Design review of a nanobody against a bacterial cupin

The target was a bacterial cupin, with this sequence: MAKKIDSPSKVECVGNKPKIIQEYIGLVNSQTTDLSIAQMDSPGGWSEPGQRPEFDEYTLVLNGRLKVETEDEIIYVNKGEAIITYSGEWVRYSTPEKDGAQYVAVCMPAFRPETAHRDDPAVL

The starting nanobody, numbered sequentially along its chain, was: EVKLVESGGGLVQPGGSLRLSCAASGSISSLLLIGWYRQTPGKQRDLVADITSSGYTAYGDSVKGRFTISRDNTKNTVYLQMNSLKPEDTAVYYCYGRGRGLKEYWGQGTQVTVSS

A model of the two together, with the target as the first chain:
């Protein structure tokens, strides 16, 4: 039987500036464990600590562009582009440019704060 | 191991221009990203501009449209062209490089002073 999600839940964000995170599907909004789907609205100059998540993350950029750092790569993901980041690998996201970015992230399994394994916030 | 050495800082009048250079030991193309941060006393370093090995650039909000970052792989050098300088651009400018394996490299810094 289909389950309609009428509205998202706001999820607390980390980072140097306020960021809007709207979880449509996941542990908080729908009690879904297999995956989560959230829409992010990050302002210009936003960054967050690096992380070594216990989930794969699939990100589609809808507006602006997202900077994605790994241990061995730095990649800009533009509007209409996507990126896959893998469980166990270090990654740090930021939106350094004026217009920030709007993007959708899917995590498998569903995002949990304790599975993100973020670095100390002082390492922004 | 990479060493970064800045040059080109100095005193300039408001509205003037200045060009900073950052010379790298070894191949600059081995860095994932190289760029510039600046710091005023008592404050954290702020991004000014950076450029990736693939050529993507990013600029801090306060300098976009006035500053231009570029790189010359044959000279192992990155440049920051600073136009329409303002007193609030006064800071120590540091060259920054990010290598593989989360390695970070900082230059010693060069002072830029914008004053009449």
């Amino acid at each position: 039987m289909a389950k309609k999600i009428d509205s998202p839940s706001k999820v607390e964000c980390v980072g140097n500036k306020p960021k809007i995170i709207q979880e449509y599907i996941g542990l908080v909004n729908s009690q879904t464990t297999d995956l989560s789907i959230a829409q992010m609205d990050s302002p210009g100059g936003w960054s967050e600590p690096g992380q070594r998540p216990e989930f794969d993350e699939y990100t589609l950029v809808l507006n602006g562009r997202l900077k994605v750092e790994t241990e061995d790569e730095i990649i800009y993901v533009n509007k209409g582009e996507a990126i896959i980041t893998y469980s166990g690998e270090w990654v740090r996201y930021s939106t350094p440019e004026k217009d920030g970015a709007q993007y959708v992230a899917v995590c498998m399994p569903a995002f949990r704060p304790e599975t993100a394994h973020r670095d100390d916030p002082a390492v922004l | 191991e990479v060493k970064l050495v800045e040059s080109g800082g100095g005193l300039v009048q408001p509205g003037g221009s200045l060009r900073l250079s950052c010379a790298a030991s070894g191949s600059i193309s081995s860095l994932l990203l190289i760029g510039w941060y600046r710091q005023t006393p008592g404050k954290q370093r702020d991004l000014v501009a950076d450029i990736t090995s693939s050529g993507y650039t990013a600029y801090g909000d306060s300098v976009k449209g006035r500053f231009t970052i570029s790189r010359d792989n044959t000279k192992n050098t990155v440049y920051l062209q600073m136009n329409s300088l303002k007193p609030e651009d006064t800071a120590v400018y540091y060259c920054y490089g990010r290598g593989r394996g989360l390695k970070e490299y900082w230059g010693q810094g060069t002072q830029v002073t914008v004053s009449s």

All structures and binding effects described here were computed by a prediction model, not measured in a laboratory.

The first mutant carried Gly101Leu in the binder's CDR3. The glycine's backbone had hydrogen-bonded to the target's Glu71 and Asp72. The edit was predicted to reduce affinity severely. No reliable pose emerged, so the leucine's contacts were unknown. This close approach to the target loop probably needed glycine's small size or backbone flexibility. The starting design remained the parent sequence.

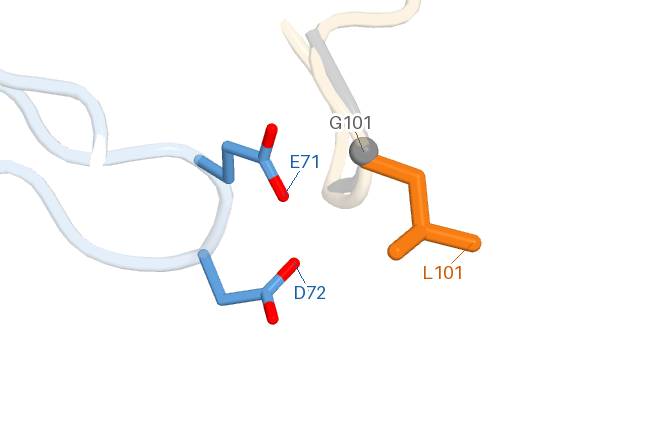
Gly101Leu is laid onto the earlier pose beside Glu71 and Asp72, with the old residue in gray, the new one in orange and target residues in blue. The close-ups each come from a single predicted structure, whose polar contacts are dashed; the description keeps to bonds found in a majority of the models.

Ala58Ser changed a CDR2 residue that had rested against the target's Tyr76. Engagement with the target was expected to be preserved. The serine hydrogen-bonded to Tyr76, and the binder's Tyr56 gained contact with target Arg65. However, the binder lost the contacts from Thr52 to Tyr76, from the Thr57 backbone to Arg65 and from Asp61 to Lys98. Gains and losses apparently balanced, and the edit was not kept.

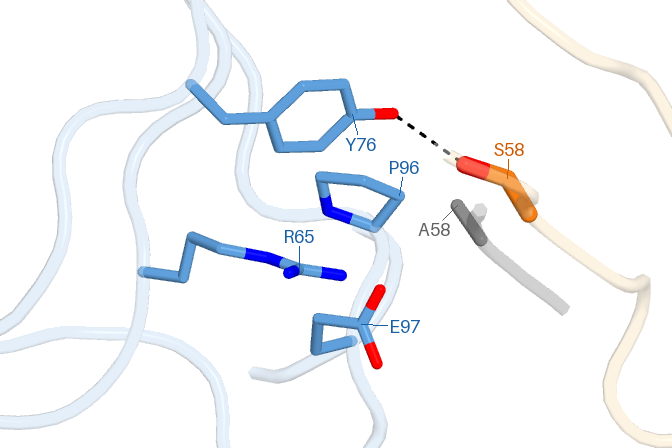
Ala58Ser is shown with target Arg65, Tyr76, Pro96 and Glu97.

Asp50Glu lengthened a CDR2 side chain that had formed a salt bridge with the target's Lys67. For predicted binding, it was beneficial. The glutamate retained the bridge and added a hydrogen bond to target Tyr76. The binder's Ala58 also gained contact with Glu97, while its Arg98 stopped packing against Glu71. The extra methylene probably let the carboxylate reach both the lysine and the tyrosine hydroxyl. This mutant became the parent sequence.

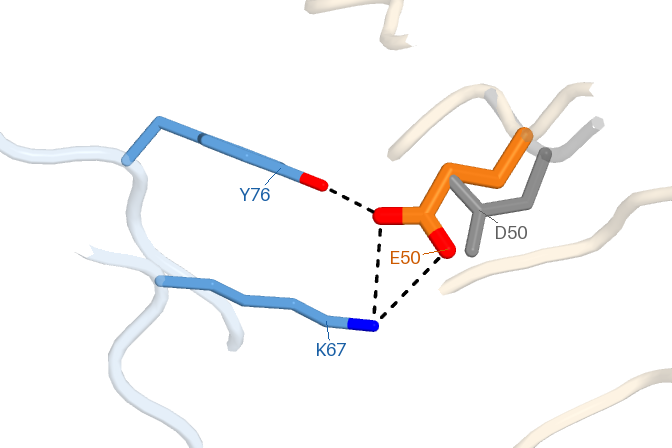
Asp50Glu is shown with target Lys67 and Tyr76.

Tyr59Asn replaced a CDR2 aromatic that had only grazed the target's Glu97. The computed verdict was an improvement. The asparagine itself merely brushed target Pro96 and Glu97, but the binder's nearby framework residue Asp61 gained a salt bridge with Lys17, contact with Gly44 and a backbone hydrogen bond with Pro96. The benefit therefore seemed indirect, with the smaller residue perhaps letting this stretch settle differently against the target. Asn59 joined Glu50 in the parent sequence.

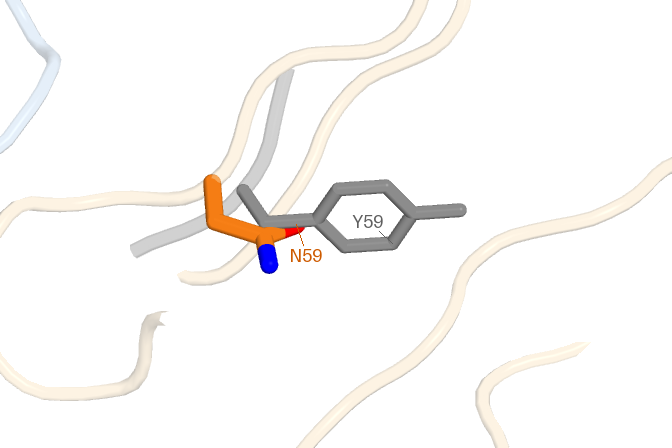
Tyr59Asn is shown with no target residue close enough to be drawn.

Arg98Ile altered the binder's CDR3, where the arginine had formed a salt bridge with target Glu69, hydrogen-bonded to the backbone of Thr70 and Glu71, and leaned on Ile74. I'd call it a heavy loser for predicted binding. The model could not place the mutant with confidence. A short hydrocarbon side chain offers neither a positive charge nor hydrogen-bond donors, so the edit probably removed an anchor to this acidic part of the target. Arg98 stayed.

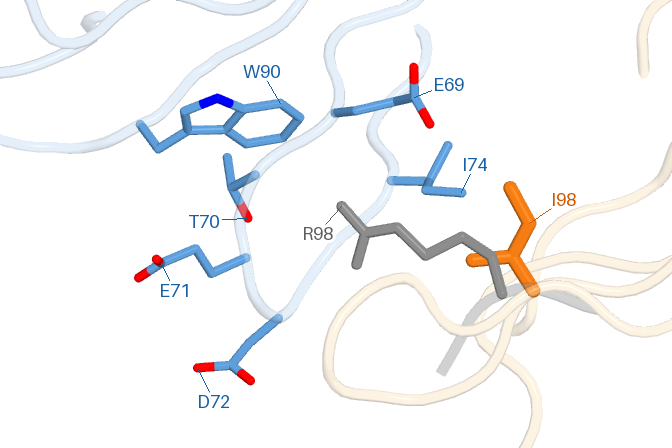
Arg98Ile is shown with target Glu69, Thr70, Glu71, Asp72, Ile74 and Trp90.

Leu32Glu introduced an acid in CDR1, where the leucine had lain against the target's Asp72, Glu73 and Ile74. Predicted binding went down sharply. Again there was no dependable pose. The glutamate likely gave up nonpolar packing while bringing a negative charge close to acidic target residues. The parent sequence was unchanged.

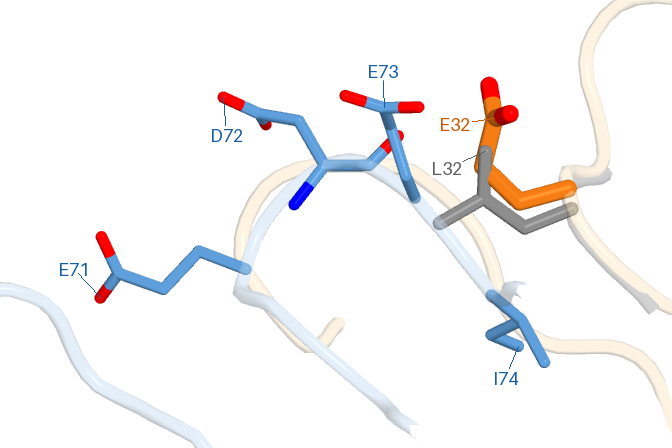
Leu32Glu is shown with target Glu71, Asp72, Glu73 and Ile74.

Leu33Pro changed the next CDR1 residue, which had packed against the target's Ile74. The model made this a strongly affinity-reducing change. Proline still touched Ile74, but the binder's Leu32 no longer did. Its short ring and constrained backbone may have disturbed the way the leucine pair covered that hydrophobic side chain. The edit was dropped.

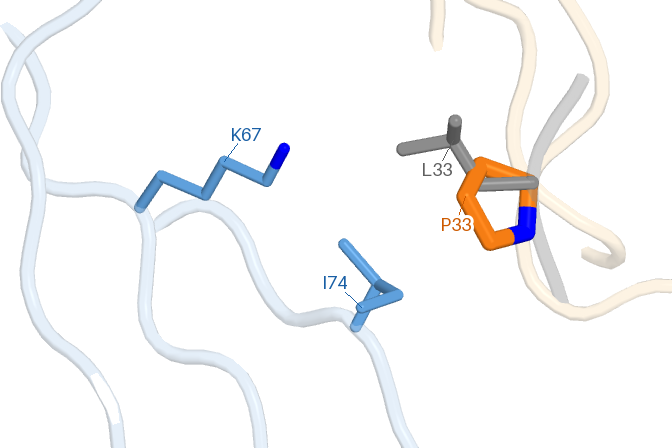
Leu33Pro is shown with target Lys67 and Ile74.

Leu32Gly removed the binder side chain that had spanned target Asp72, Glu73 and Ile74. Engagement was predicted to be badly impaired. Glycine made only a glancing contact with Ile74, and the binder's Arg98 lost its hydrogen bond to the backbone of target Glu71. Since this edit added no charge, it suggested that leucine's packing mattered in itself, and that repulsion need not have been the whole problem with Leu32Glu. Leu32 was retained.

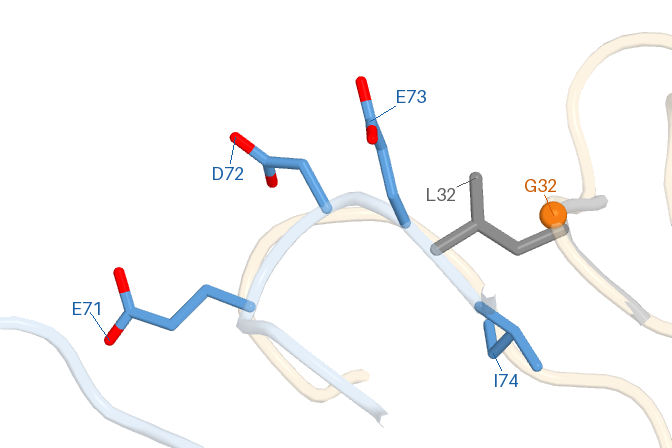
Leu32Gly is shown with target Glu71, Asp72, Glu73 and Ile74.

Leu33Lys put a positive charge in place of the binder's other CDR1 contact with target Ile74. It was highly detrimental to modelled binding. No convincing pose was obtained. The lysine may have been a poor partner for the isoleucine, and its charge could have been repelled by the target's nearby Lys67. It was not carried forward.

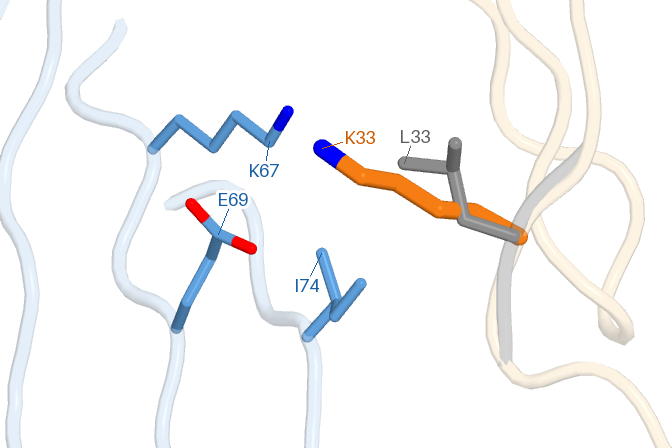
Leu33Lys is laid onto the earlier pose beside target Lys67, Glu69 and Ile74.

Glu104Gln neutralized a CDR3 residue that had been only marginally in contact with the target's Arg92. The predicted verdict was essentially no change. The glutamine lightly touched target Leu124 instead. With so little contact either way, the charge seemed to contribute little in this parent sequence, which kept Glu104.

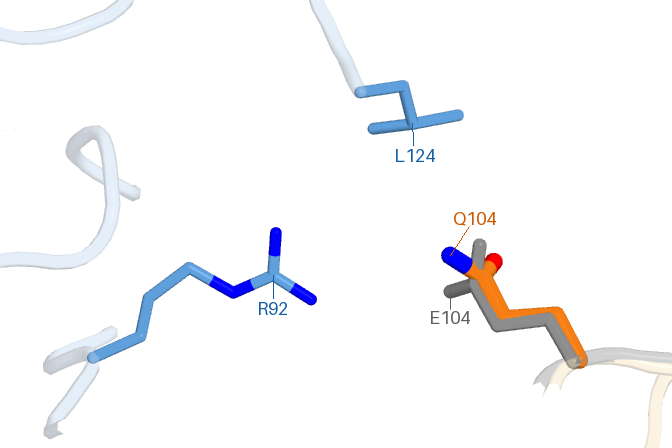
Glu104Gln is shown with target Arg92 and Leu124.

Tyr56Glu replaced a CDR2 tyrosine that had packed against the target's Tyr76 and hydrogen-bonded to its Asn78. I'd call this a winner for predicted binding. The glutamate gave up the Asn78 bond, but stayed against Tyr76 and formed a salt bridge with target Arg65. Its methylenes apparently supplied enough packing while its carboxylate paired with the positive charge. The parent sequence now carried Glu50, Glu56 and Asn59.

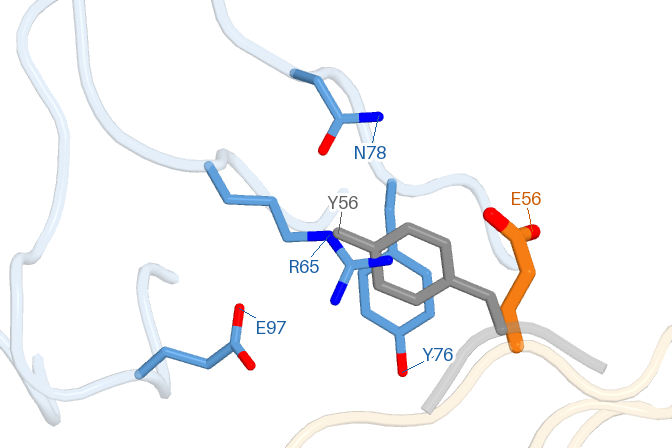
Tyr56Glu is shown with target Arg65, Tyr76, Asn78 and Glu97.

Ala58Asn enlarged a CDR2 residue that by then sat against both Tyr76 and Glu97 of the target. Computed binding fell steeply. The asparagine touched Tyr76 and Pro96, but the binder's Glu50 lost its packing against Lys67, and Asp61 lost both its salt bridge with Lys17 and its contact with Gly44. Serine had been tolerated in the starting design, so added bulk seemed a likelier cause than polarity alone. The parent sequence kept its alanine.

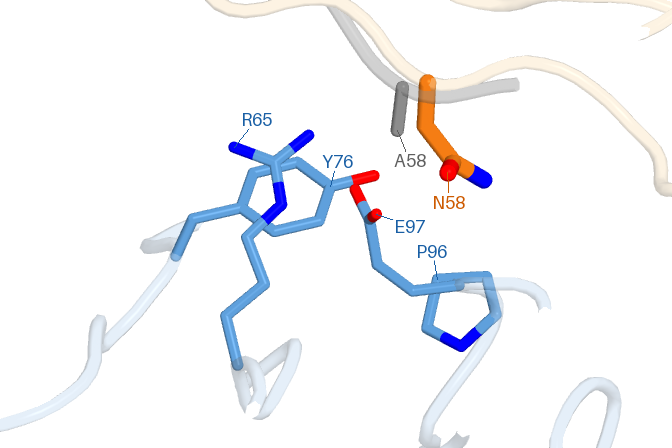
Ala58Asn is shown with target Arg65, Tyr76, Pro96 and Glu97.

Asn59Tyr restored the original CDR2 residue, replacing an asparagine that had just skimmed target Pro96 and Glu97. The reversion was predicted to reduce affinity. Tyrosine skimmed the same residues, yet the binder's Asp61 lost its interactions with Lys17 and Gly44, and Glu50 no longer packed against Lys67. This mirrored the earlier edit and supported the inference that position 59 acted through its neighbors. Asn59 stayed.

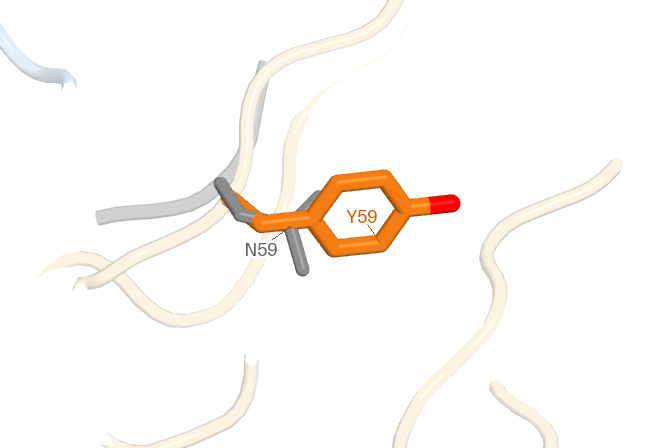
Asn59Tyr is shown with no target residue close enough to be drawn.

Leu33Asp placed a short acid at the CDR1 position where leucine had rested on target Ile74. Engagement was expected to be impaired, though less than with proline or lysine. The aspartate still touched Ile74 and formed a salt bridge with target Lys67. The binder's Glu56 lost contact with Tyr76, and its Arg100 traded packing on Asp72 for a hydrogen bond to that residue's backbone. The favorable charge may have partly offset the loss of leucine's hydrophobic surface. The edit was not adopted.

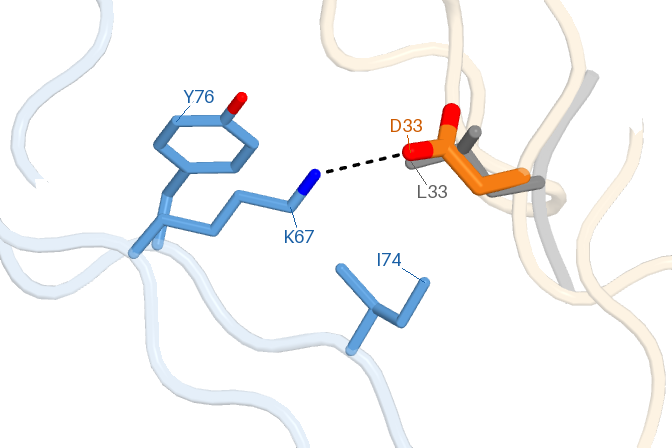
Leu33Asp is shown with target Lys67, Ile74 and Tyr76.

Ala58Thr put a branched side chain where the binder's alanine had met target Tyr76 and Glu97. It was detrimental to predicted binding, though milder than asparagine. Threonine hydrogen-bonded to Tyr76 and contacted Pro96 and Glu97. Elsewhere, the binder lost the packing of Glu50 on Lys67 and of Arg98 on Ile74, along with the Thr57 backbone bond to Arg65. Serine, threonine and asparagine together suggested a tight space in which larger residues displaced other contacts. Ala58 remained.

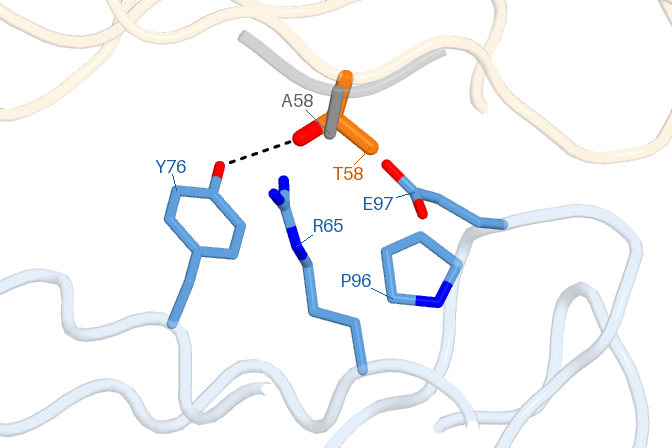
Ala58Thr is shown with target Arg65, Tyr76, Pro96 and Glu97.

Arg100Lys exchanged one basic residue for another in CDR3, where the arginine had lain against the target's Asp72. The computed verdict was about no change. Lysine made the same contact, suggesting that either long, positive side chain could serve there. The parent sequence was left as it was.

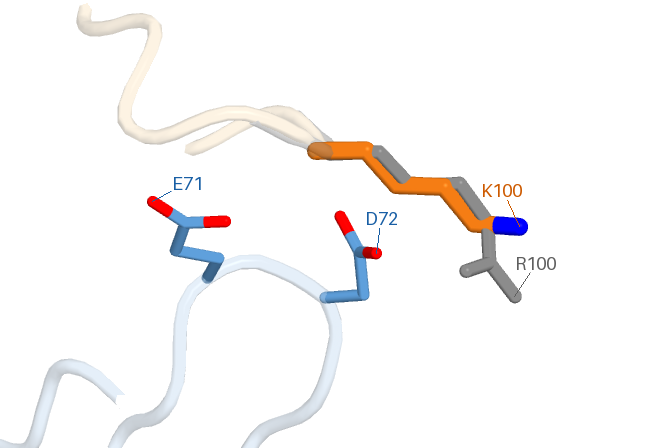
Arg100Lys is shown with target Glu71 and Asp72.

The best design overall carried Asp50Glu/Tyr56Glu/Tyr59Asn and was predicted to bind far better than the start, with a confidently modelled interface. Its sequence was: EVKLVESGGGLVQPGGSLRLSCAASGSISSLLLIGWYRQTPGKQRDLVAEITSSGETANGDSVKGRFTISRDNTKNTVYLQMNSLKPEDTAVYYCYGRGRGLKEYWGQGTQVTVSS

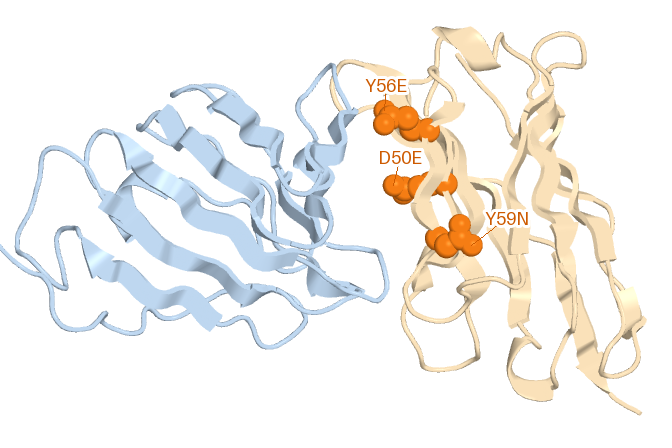
The final complex is shown with the target in pale blue, the binder in pale orange and the side chains changed by Asp50Glu/Tyr56Glu/Tyr59Asn as orange spheres.

Along the target's stretch from Glu69 to Ile74, the predictions favored keeping the binder's original contacts. These were Arg98 for Glu69 and the adjacent backbone, Gly101 close against Glu71 and Asp72, and hydrophobic leucines at 32 and 33 over Ile74. Every replacement tried at those positions lowered predicted binding, even one that added a salt bridge. Binder position 100 accepted arginine or lysine. Position 104 tolerated glutamine when tested, although Glu104 did form a salt bridge with target Arg92 in the final model.

Around the target's Arg65, Lys67 and Tyr76, the predictions favored glutamates at binder positions 50 and 56, each reaching a basic partner while also engaging the tyrosine. They favored a very small residue at 58, and asparagine over tyrosine at 59, which accompanied the pairing of binder Asp61 with target Lys17. They argued against bulk at 58 or 101, against removing the arginine at 98, and against putting charge, glycine or proline into the CDR1 leucine pair in the ways tried here.